# Fitting a minibinder to a basic patch on a helix-turn-helix protein

A surface rich in lysine and arginine poses a chemical problem for a binder. Its charges invite salt bridges, but water competes for them, and the tyrosines and small residues between them offer a different kind of contact. Here such a surface belongs to a helix-turn-helix domain protein from Mucilaginibacter, and the binder is a 94-residue minibinder. All structures and binding outcomes below are computed, and none is measured.

Target sequence: MVSDLDKGILIQFGKRLKYLRQSKNLTYRKMALLCNVEYADIQRYETGKVNITLLSLGELAKALEVDPQELLNFKETLPDLKT

Starting binder: SKSLEELEDAIDKEIDAIFTLIDKAQDEAQAKAKKAGRKATADEVIDVFEKLRKEAGMPDSKFTKEFLKEFKKLDGADMSPSQIAKLLDKIAAQ

Folding the sequences together gives this model.
């Protein structure tokens, strides 16, 4: 089981991933067609339950057509943080 | 009528929603059962899923009903995310 700090980081990553994916109107299955990450894993990353490798992060950034740093930009916006 | 692409998109979005809710329902049911020193049953997961579905305003579609029927038949309380994804894909291909 990951630490409380680690859980917070994974949750923030999951929220950022969901925000970017939904802004591109991508389902999990469609996003998985654009990179080498299975859609079950994309869903699990969004829940914050699993850690991600840097290479998998790069695959997600490729599918989203963003620089990888955008996936780590937790402060910019999450729907909950802006409202 | 609708194009094949539009139908596939609607199915994909429904899969996303079901996948998110069943994952949460498994976690909630298993956490509650663990406090009682046992494993959750598929029916307990389905009960939590139905509560979450109603709270989210998600319709009780034919696709959702078929998924839950197969989930119960397979005793799905401990199914992995990959196994759940395969079940959803199987039903979508019907």
């Amino acid at each position: 089981m990951v630490s409380d700090l680690d859980k917070g980081i994974l949750i923030q990553f999951g929220k950022r991933l969901k925000y970017l994916r939904q802004s591109k109107n991508l389902t999990y299955r469609k996003m998985a067609l654009l990179c080498n990450v299975e859609y079950a894993d994309i869903q699990r990353y969004e829940t914050g339950k699993v850690n991600i490798t840097l290479l998998s992060l790069g695959e997600l950034a490729k599918a989203l057509e963003v620089d990888p740093q955008e996936l780590l930009n937790f402060k910019e916006t999450l729907p909950d943080l802006k409202t | 009528s609708k194009s094949l692409e539009e139908l596939e998109d609607a199915i994909d979005k429904e899969i996303d929603a079901i996948f998110t809710l069943i994952d949460k329902a498994q976690d909630e049911a298993q956490a509650k059962a663990k406090k009682a020193g046992r494993k959750a049953t598929a029916d307990e997961v389905i009960d939590v899923f139905e509560k979450l579905r109603k709270e989210a305003g998600m319709p009780d579609s034919k696709f959702t009903k078929e998924f839950l029927k197969e989930f119960k038949k397979l005793d799905g309380a401990d199914m992995s995310p990959s196994q759940i994804a395969k079940l959803l894909d199987k039903i979508a291909a019907q």

In the starting model, the binder's helix 1 presents a row of aspartates to the target's R21, R29, K30, R44 and K49. Binder F19 lies against target Y39, A40 and Q43, while helix 4 adds contacts with Y39, R29 and R44. Each mutant is built on the running best and compared with it. Swaps always refer to binder residues.

## 1. D23→M / D27→E / K86→D

In helix 1, D23 forms salt bridges with target R44 and K49, and D27 also pairs with K49. K86 in helix 4 has no lasting target contact. Predicted binding is much weaker, and the mutant cannot be placed reliably. Lost charge at position 23 could contribute, but the swaps cannot be judged separately.

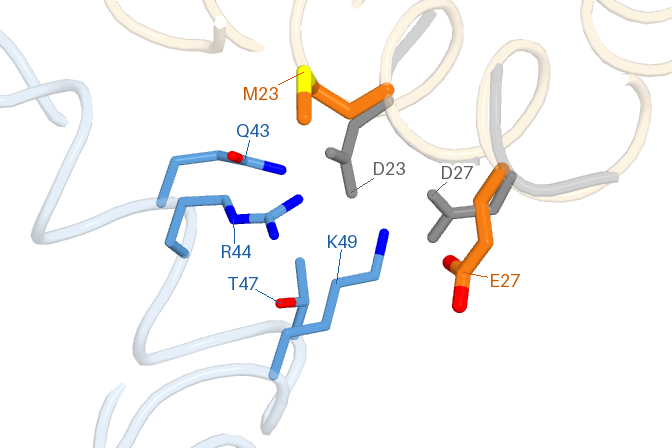
D23→M and D27→E laid onto the earlier design's pose near target R44 and K49, with old side chains gray, new ones orange and target residues blue. These views use one predicted model apiece and draw its polar contacts as dashes; a bond that most other predictions lack is treated as absent in the text.

## 2. S82→L

S82 in helix 4 only grazes target A40. The mutant comes out behind in the prediction, with an uncertain binding position. Leucine may be too bulky here, though the contacts do not establish this.

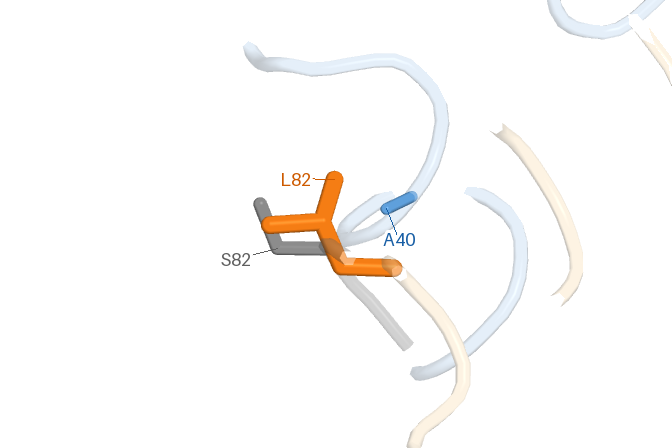
S82→L beside target A40.

## 3. D12→H / F19→Y / D89→L

D12 rests against target T27 and pairs with R29, and F19 covers Y39, A40 and Q43. From helix 4, D89 pairs with R29 and hydrogen-bonds to Y39. The result is a large predicted loss, with no dependable model of the complex. Stripping R29 of its acidic partners is a plausible cause, although the added hydroxyl at position 19 may also matter.

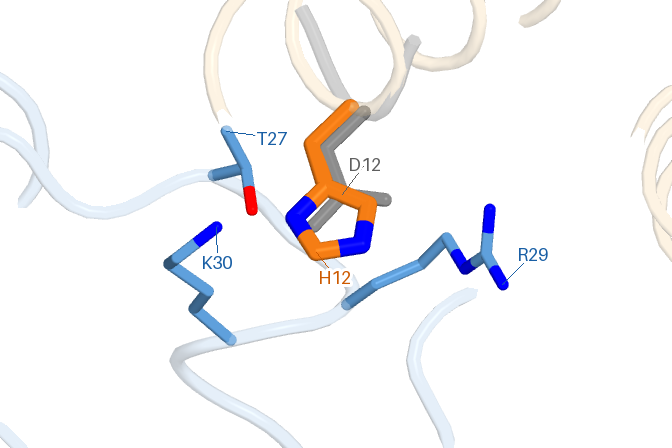
D12→H laid onto the earlier design's pose near target T27, R29 and K30.

## 4. K13→T / T20→F / A92→W

These positions lie at the fringe: K13 brushes target T27, T20 brushes Y28 and Q43, and A92 just reaches R29. Predicted binding is weaker, and the docking becomes uncertain. The new aromatic rings may crowd the rim of the interface.

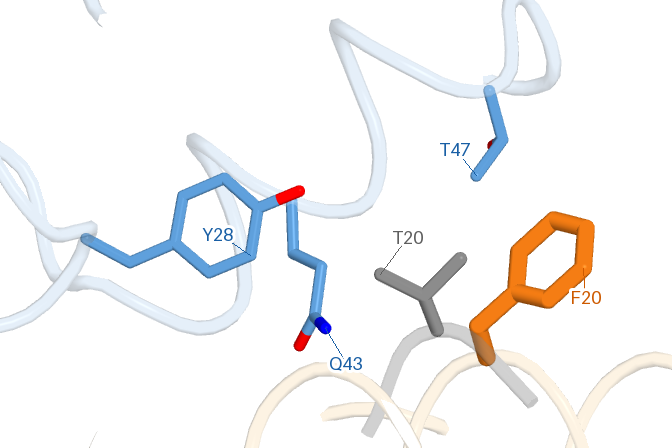
T20→F near target Y28, Q43 and T47.

## 5. P81→S

P81 in helix 4 leans against target R44. This mutant comes out far ahead in the prediction and becomes the running best. Serine keeps the R44 contact, so the contacts at this position do not explain the gain. Replacing the rigid proline ring may let the helix settle differently against the target.

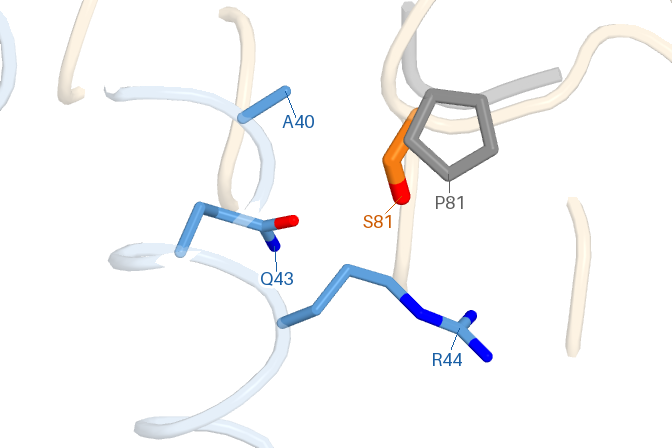
P81→S near target A40, Q43 and R44.

## 6. I15→D / D16→F / D23→T

I15 lies against target R29 and Y39. D16 pairs with R21, touches T27 and Y28, and hydrogen-bonds to the Y28 backbone. D23 now pairs only with K49. The swaps are predicted to be very harmful, and no trustworthy complex emerges. Burying a charge at position 15 and replacing the carboxylate at 16 with a ring are both likely costs.

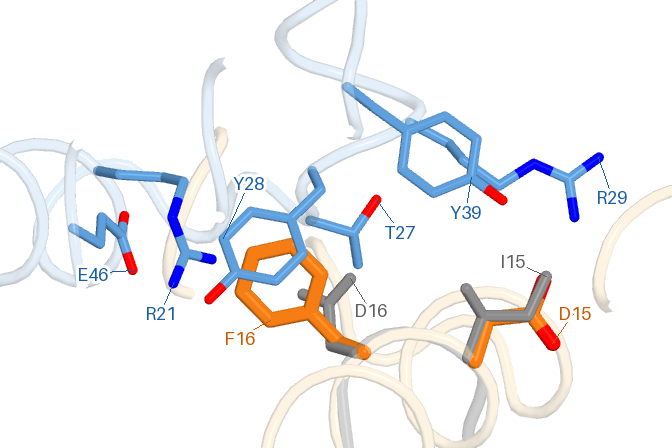
D16→F and I15→D laid onto the earlier design's pose near target R21, T27, Y28, R29 and Y39.

## 7. D12→S / F19→S / D23→Q

D12 and D23 pair with target R29 and K49, while F19 covers the patch around Y39. The mutant falls far behind in the prediction and has no well-defined placement. It gives up both charge and nonpolar surface, and either could account for the loss.

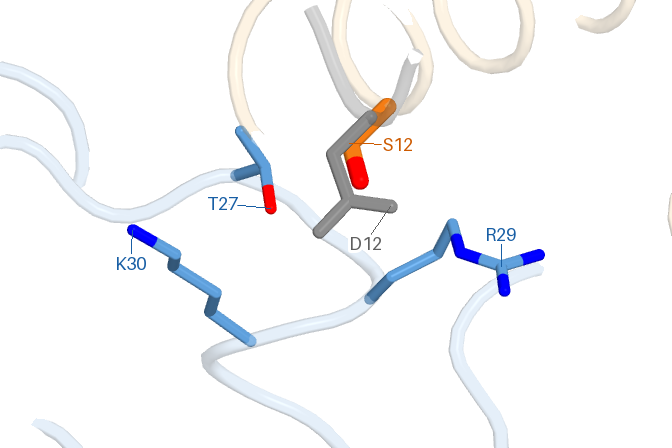
D12→S near target T27, R29 and K30.

## 8. D9→E / D16→S / A85→N

D9 pairs with target K30, and D16 with R21. A85 in helix 4 sits against Y39 and A40, with its backbone hydrogen-bonded to Y39. Predicted binding is much weaker, leaving the arrangement of the chains in doubt. Serine cannot replace the salt bridge to R21, and asparagine may not fit where alanine approaches so closely.

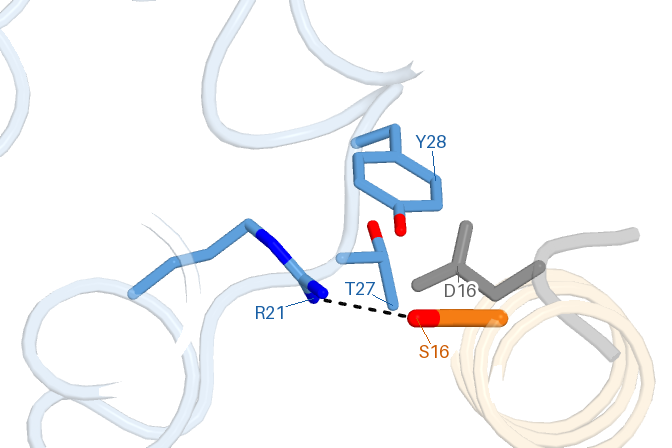
D16→S near target R21, T27 and Y28.

## 9. F19→M / D27→E / A77→S

F19 contacts target Y39, A40 and Q43, D27 pairs with K49, and A77 sits in a loop with no persistent target contact. Together the swaps give a predicted gain, and all are carried into the running best.

M19 touches the same residues as the ring did, and E27 keeps the salt bridge. Flexible methionine may fit the patch better, or glutamate may reach K49 more easily, but no swap can take the credit alone.

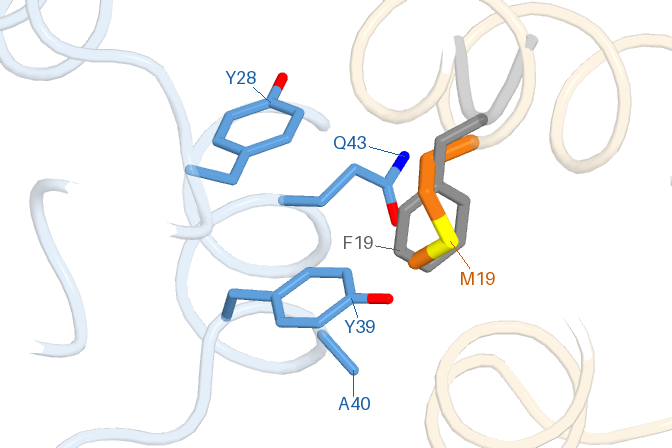
F19→M against target Y28, Y39, A40 and Q43.

## 10. E27→M / A85→V / D89→Q

E27 pairs with target K49, A85 and D89 both meet Y39, and D89 also pairs with R29. The prediction shows a large loss and gives no reliable docking. Neutral side chains cannot keep those salt bridges, and branched valine may push Y39 away from the binder's backbone.

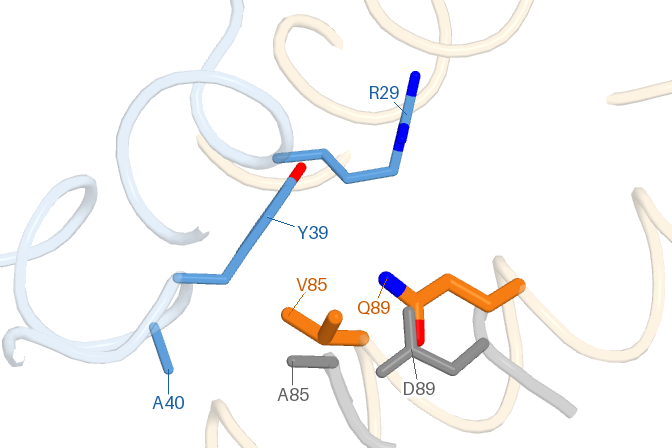
A85→V and D89→Q near target R29, Y39 and A40.

## 11. D12→A / K13→R / E27→Q

D12 and E27 pair with target R29 and K49, and K13 lightly touches T27. This mutant comes out well behind in the prediction. A12 retains T27 but loses R29, Q27 only skims K49, and R13 adds nothing new. The missing salt bridges are the likeliest explanation.

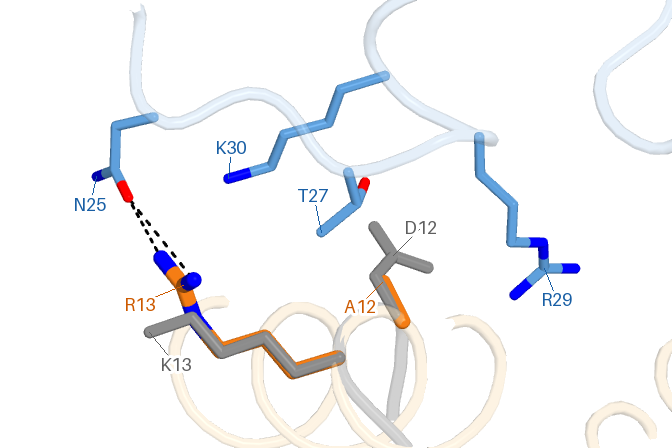
D12→A and K13→R near target N25, T27, R29 and K30.

## 12. D12→E / E27→G / S81→N

D12 meets target T27 and R29, E27 pairs with K49, and S81 rests against R44. Predicted binding is much weaker. Yet E12 keeps its salt bridge and gains a hydrogen bond to T27, while N81 gains one to Q43.

G27 loses touch with the target, and glycine also tends to destabilize helices. That makes it the natural suspect, and shows that added hydrogen bonds need not improve a design.

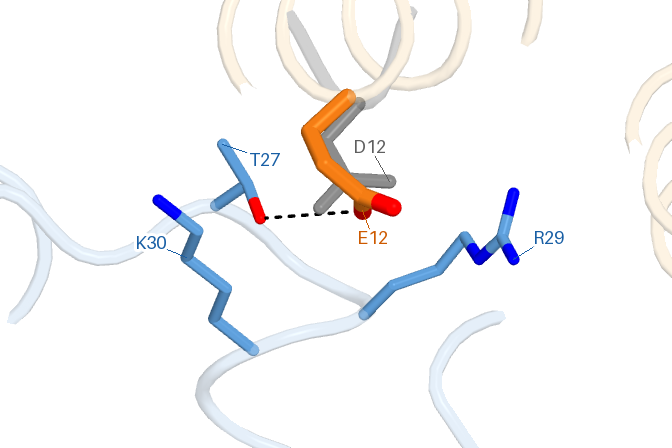
D12→E near target T27, R29 and K30.

## 13. M19→Y

M19 nestles against target Y39, A40 and Q43. This single swap is predicted to be very harmful, and the binder no longer docks convincingly. Phenylalanine was accommodated here, so an aromatic ring alone is unlikely to be the problem. Tyrosine's hydroxyl may lack room or a partner, which could also have hurt mutant 3.

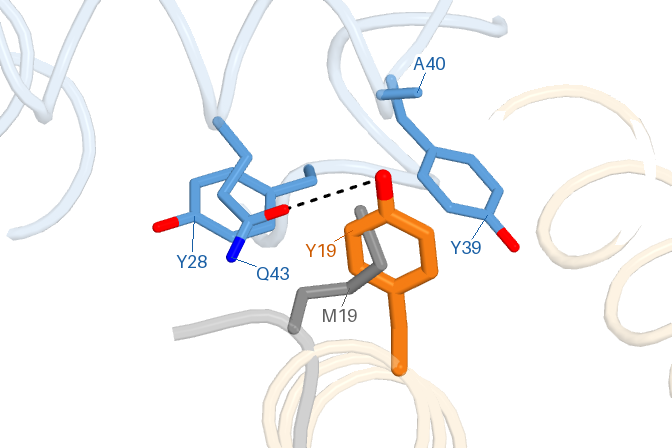
M19→Y near target Y28, Y39, A40 and Q43.

## 14. I11→Q / I15→D / D89→I

I11 only grazes target R29, whereas I15 and D89 both engage R29 and Y39. A large predicted loss follows, with no credible placement. The swaps put a charge at a nonpolar contact and a hydrocarbon at a charged one, which probably suits neither position.

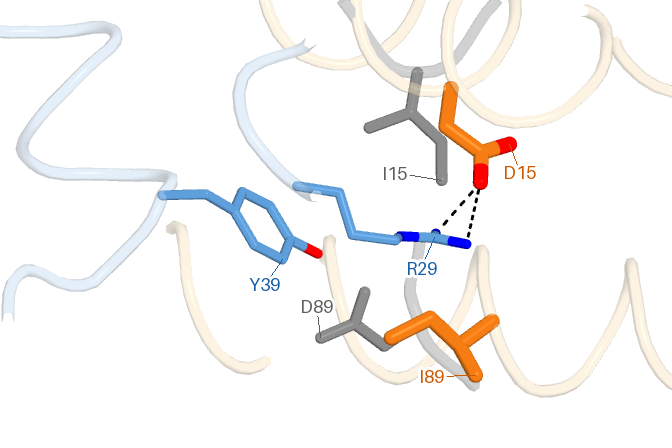
D89→I and I15→D near target R29 and Y39.

## 15. D23→Y

D23 forms a salt bridge with target K49. The swap is predicted to be harmless but brings no clear gain, so the running best keeps aspartate.

Y23 lies against target T47, and binder S81 picks up a hydrogen bond to Q43. These contacts may offset the lost bridge, especially with E27 still available to K49. Charge at position 23 thus appears dispensable, which points toward the accompanying swaps in mutants 1, 6 and 7.

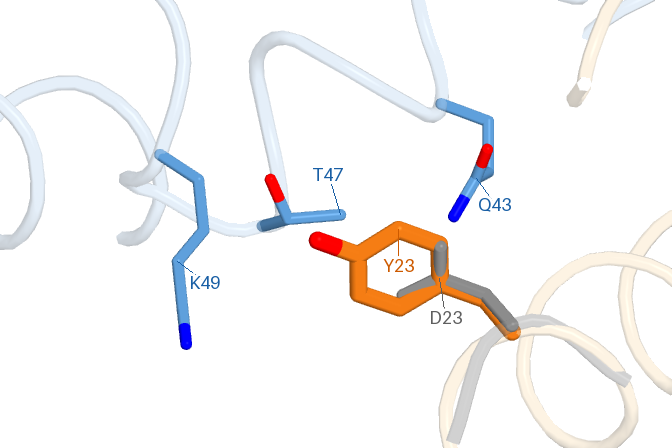
D23→Y near target Q43, T47 and K49.

## 16. D16→N / S82→G / A92→M

D16 pairs with target R21 and binds the Y28 backbone, while S82 and A92 make glancing contact with A40 and R29. The mutant lands far behind in the prediction.

N16 keeps the contacts with T27 and Y28, including the hydrogen bond, but loses the salt bridge. M92 now lies against R29, and S81 hydrogen-bonds to Q43. Since asparagine closely matches aspartate in shape, the missing charge is a likely cause, though glycine may also loosen helix 4.

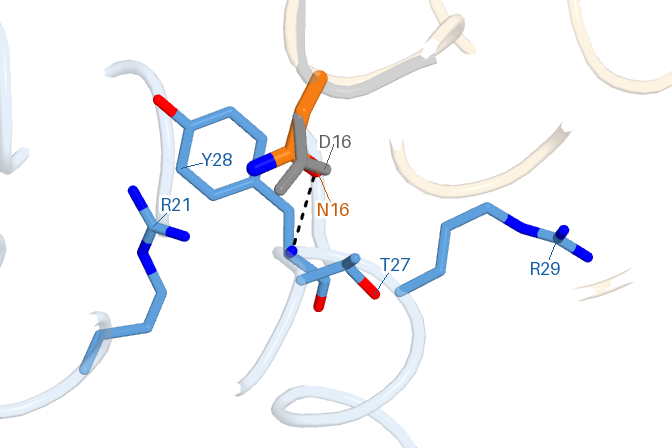
D16→N near target R21, T27, Y28 and R29.

## 17. D23→E / S81→A / L88→F

D23 pairs with target K49, S81 contacts R44, and L88 just reaches Y39. Predicted binding is weaker. All those contacts survive, and E23 even adds a hydrogen bond to Q43, so the contacts leave this loss unexplained.

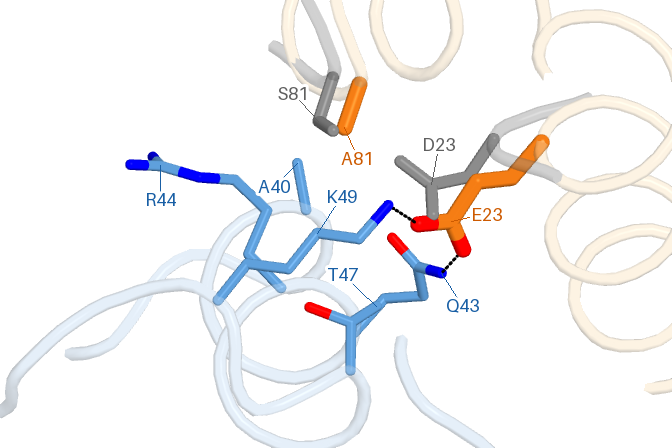
D23→E and S81→A near target A40, Q43, R44, T47 and K49.

## 18. T20→D / E44→D / D75→G

T20 lightly touches target Y28 and Q43. The binder's E44 in helix 2 and D75 in a loop make no regular contact with the target. The combination is predicted to be helpful and becomes the running best.

D20 forms a new salt bridge with target K18, and both hydrogen-bonds to Y28 and rests against it. Recruiting another basic residue is the most direct explanation, although the other swaps could act through the binder's fold.

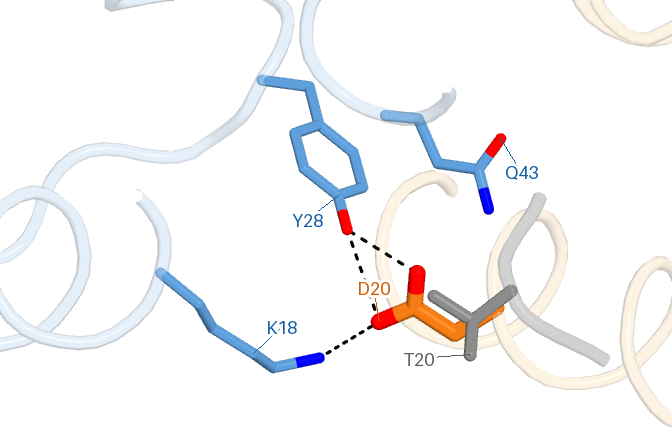
T20→D near target K18, Y28 and Q43.

## 19. D9→Y

D9 pairs with target K30 at one end of the interface. Predicted binding is essentially unchanged, and the running best retains D9. Y9 hydrogen-bonds to target N25 and lies against T27, which binder K13 also meets more closely. These contacts seem to compensate for the lost salt bridge.

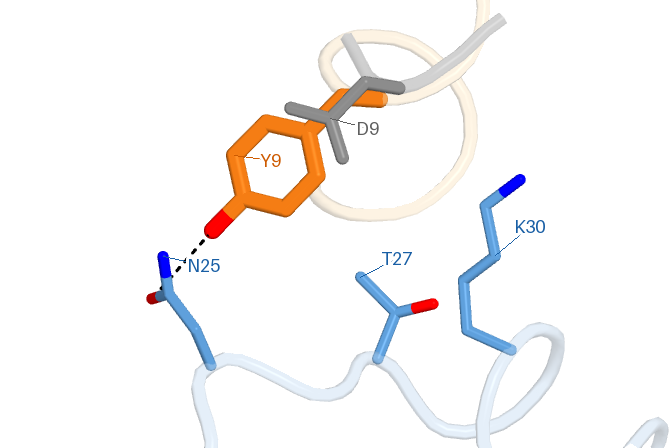
D9→Y near target N25, T27 and K30.

## The resulting design

The overall best is mutant 18, which carries F19→M / T20→D / D27→E / E44→D / D75→G / A77→S / P81→S. Its predicted binding is much stronger than that of the starting binder, and its interface is modelled with confidence.

Final binder: SKSLEELEDAIDKEIDAIMDLIDKAQEEAQAKAKKAGRKATADDVIDVFEKLRKEAGMPDSKFTKEFLKEFKKLGGSDMSSSQIAKLLDKIAAQ

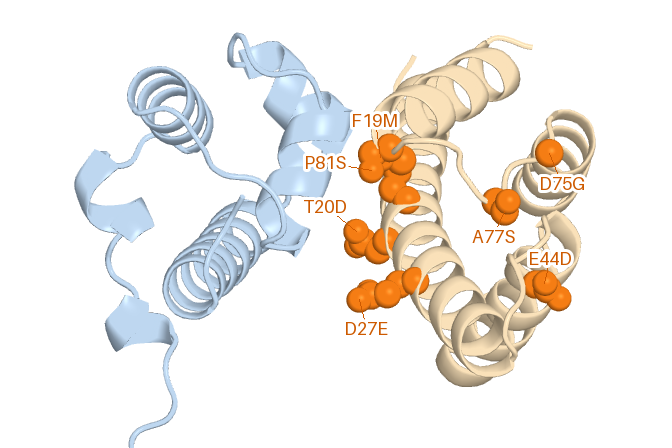
The whole final complex, with the target pale blue, the binder pale orange and side chains that differ from the start as orange spheres.

## What this target wants from a binder

The predictions favor acidic side chains facing the target's basic residues: D12 and D89 for R29, D16 for R21, D20 for K18 and Y28, and E27 for K49. Every mutant that removes the charge at 12, 16, 27 or 89 falls far behind in the prediction, though always alongside other swaps. The charges at 9 and 23 are more negotiable, since tyrosine is tolerated at either.

Between the acids, the models favor nonpolar contact around target Y39, supplied by I15, methionine or phenylalanine at 19, and a small A85 whose backbone can reach the tyrosine. Opposite target R44, serine at 81 is strongly preferred to proline, the only gain traced to a single swap.

The clearest things to avoid are tyrosine at 19 and leucine at 82, each predicted to be harmful on its own. Combined swaps also argue against aspartate at 15, larger residues at 85, and trading the acids at 12, 16, 27 or 89 for neutral side chains.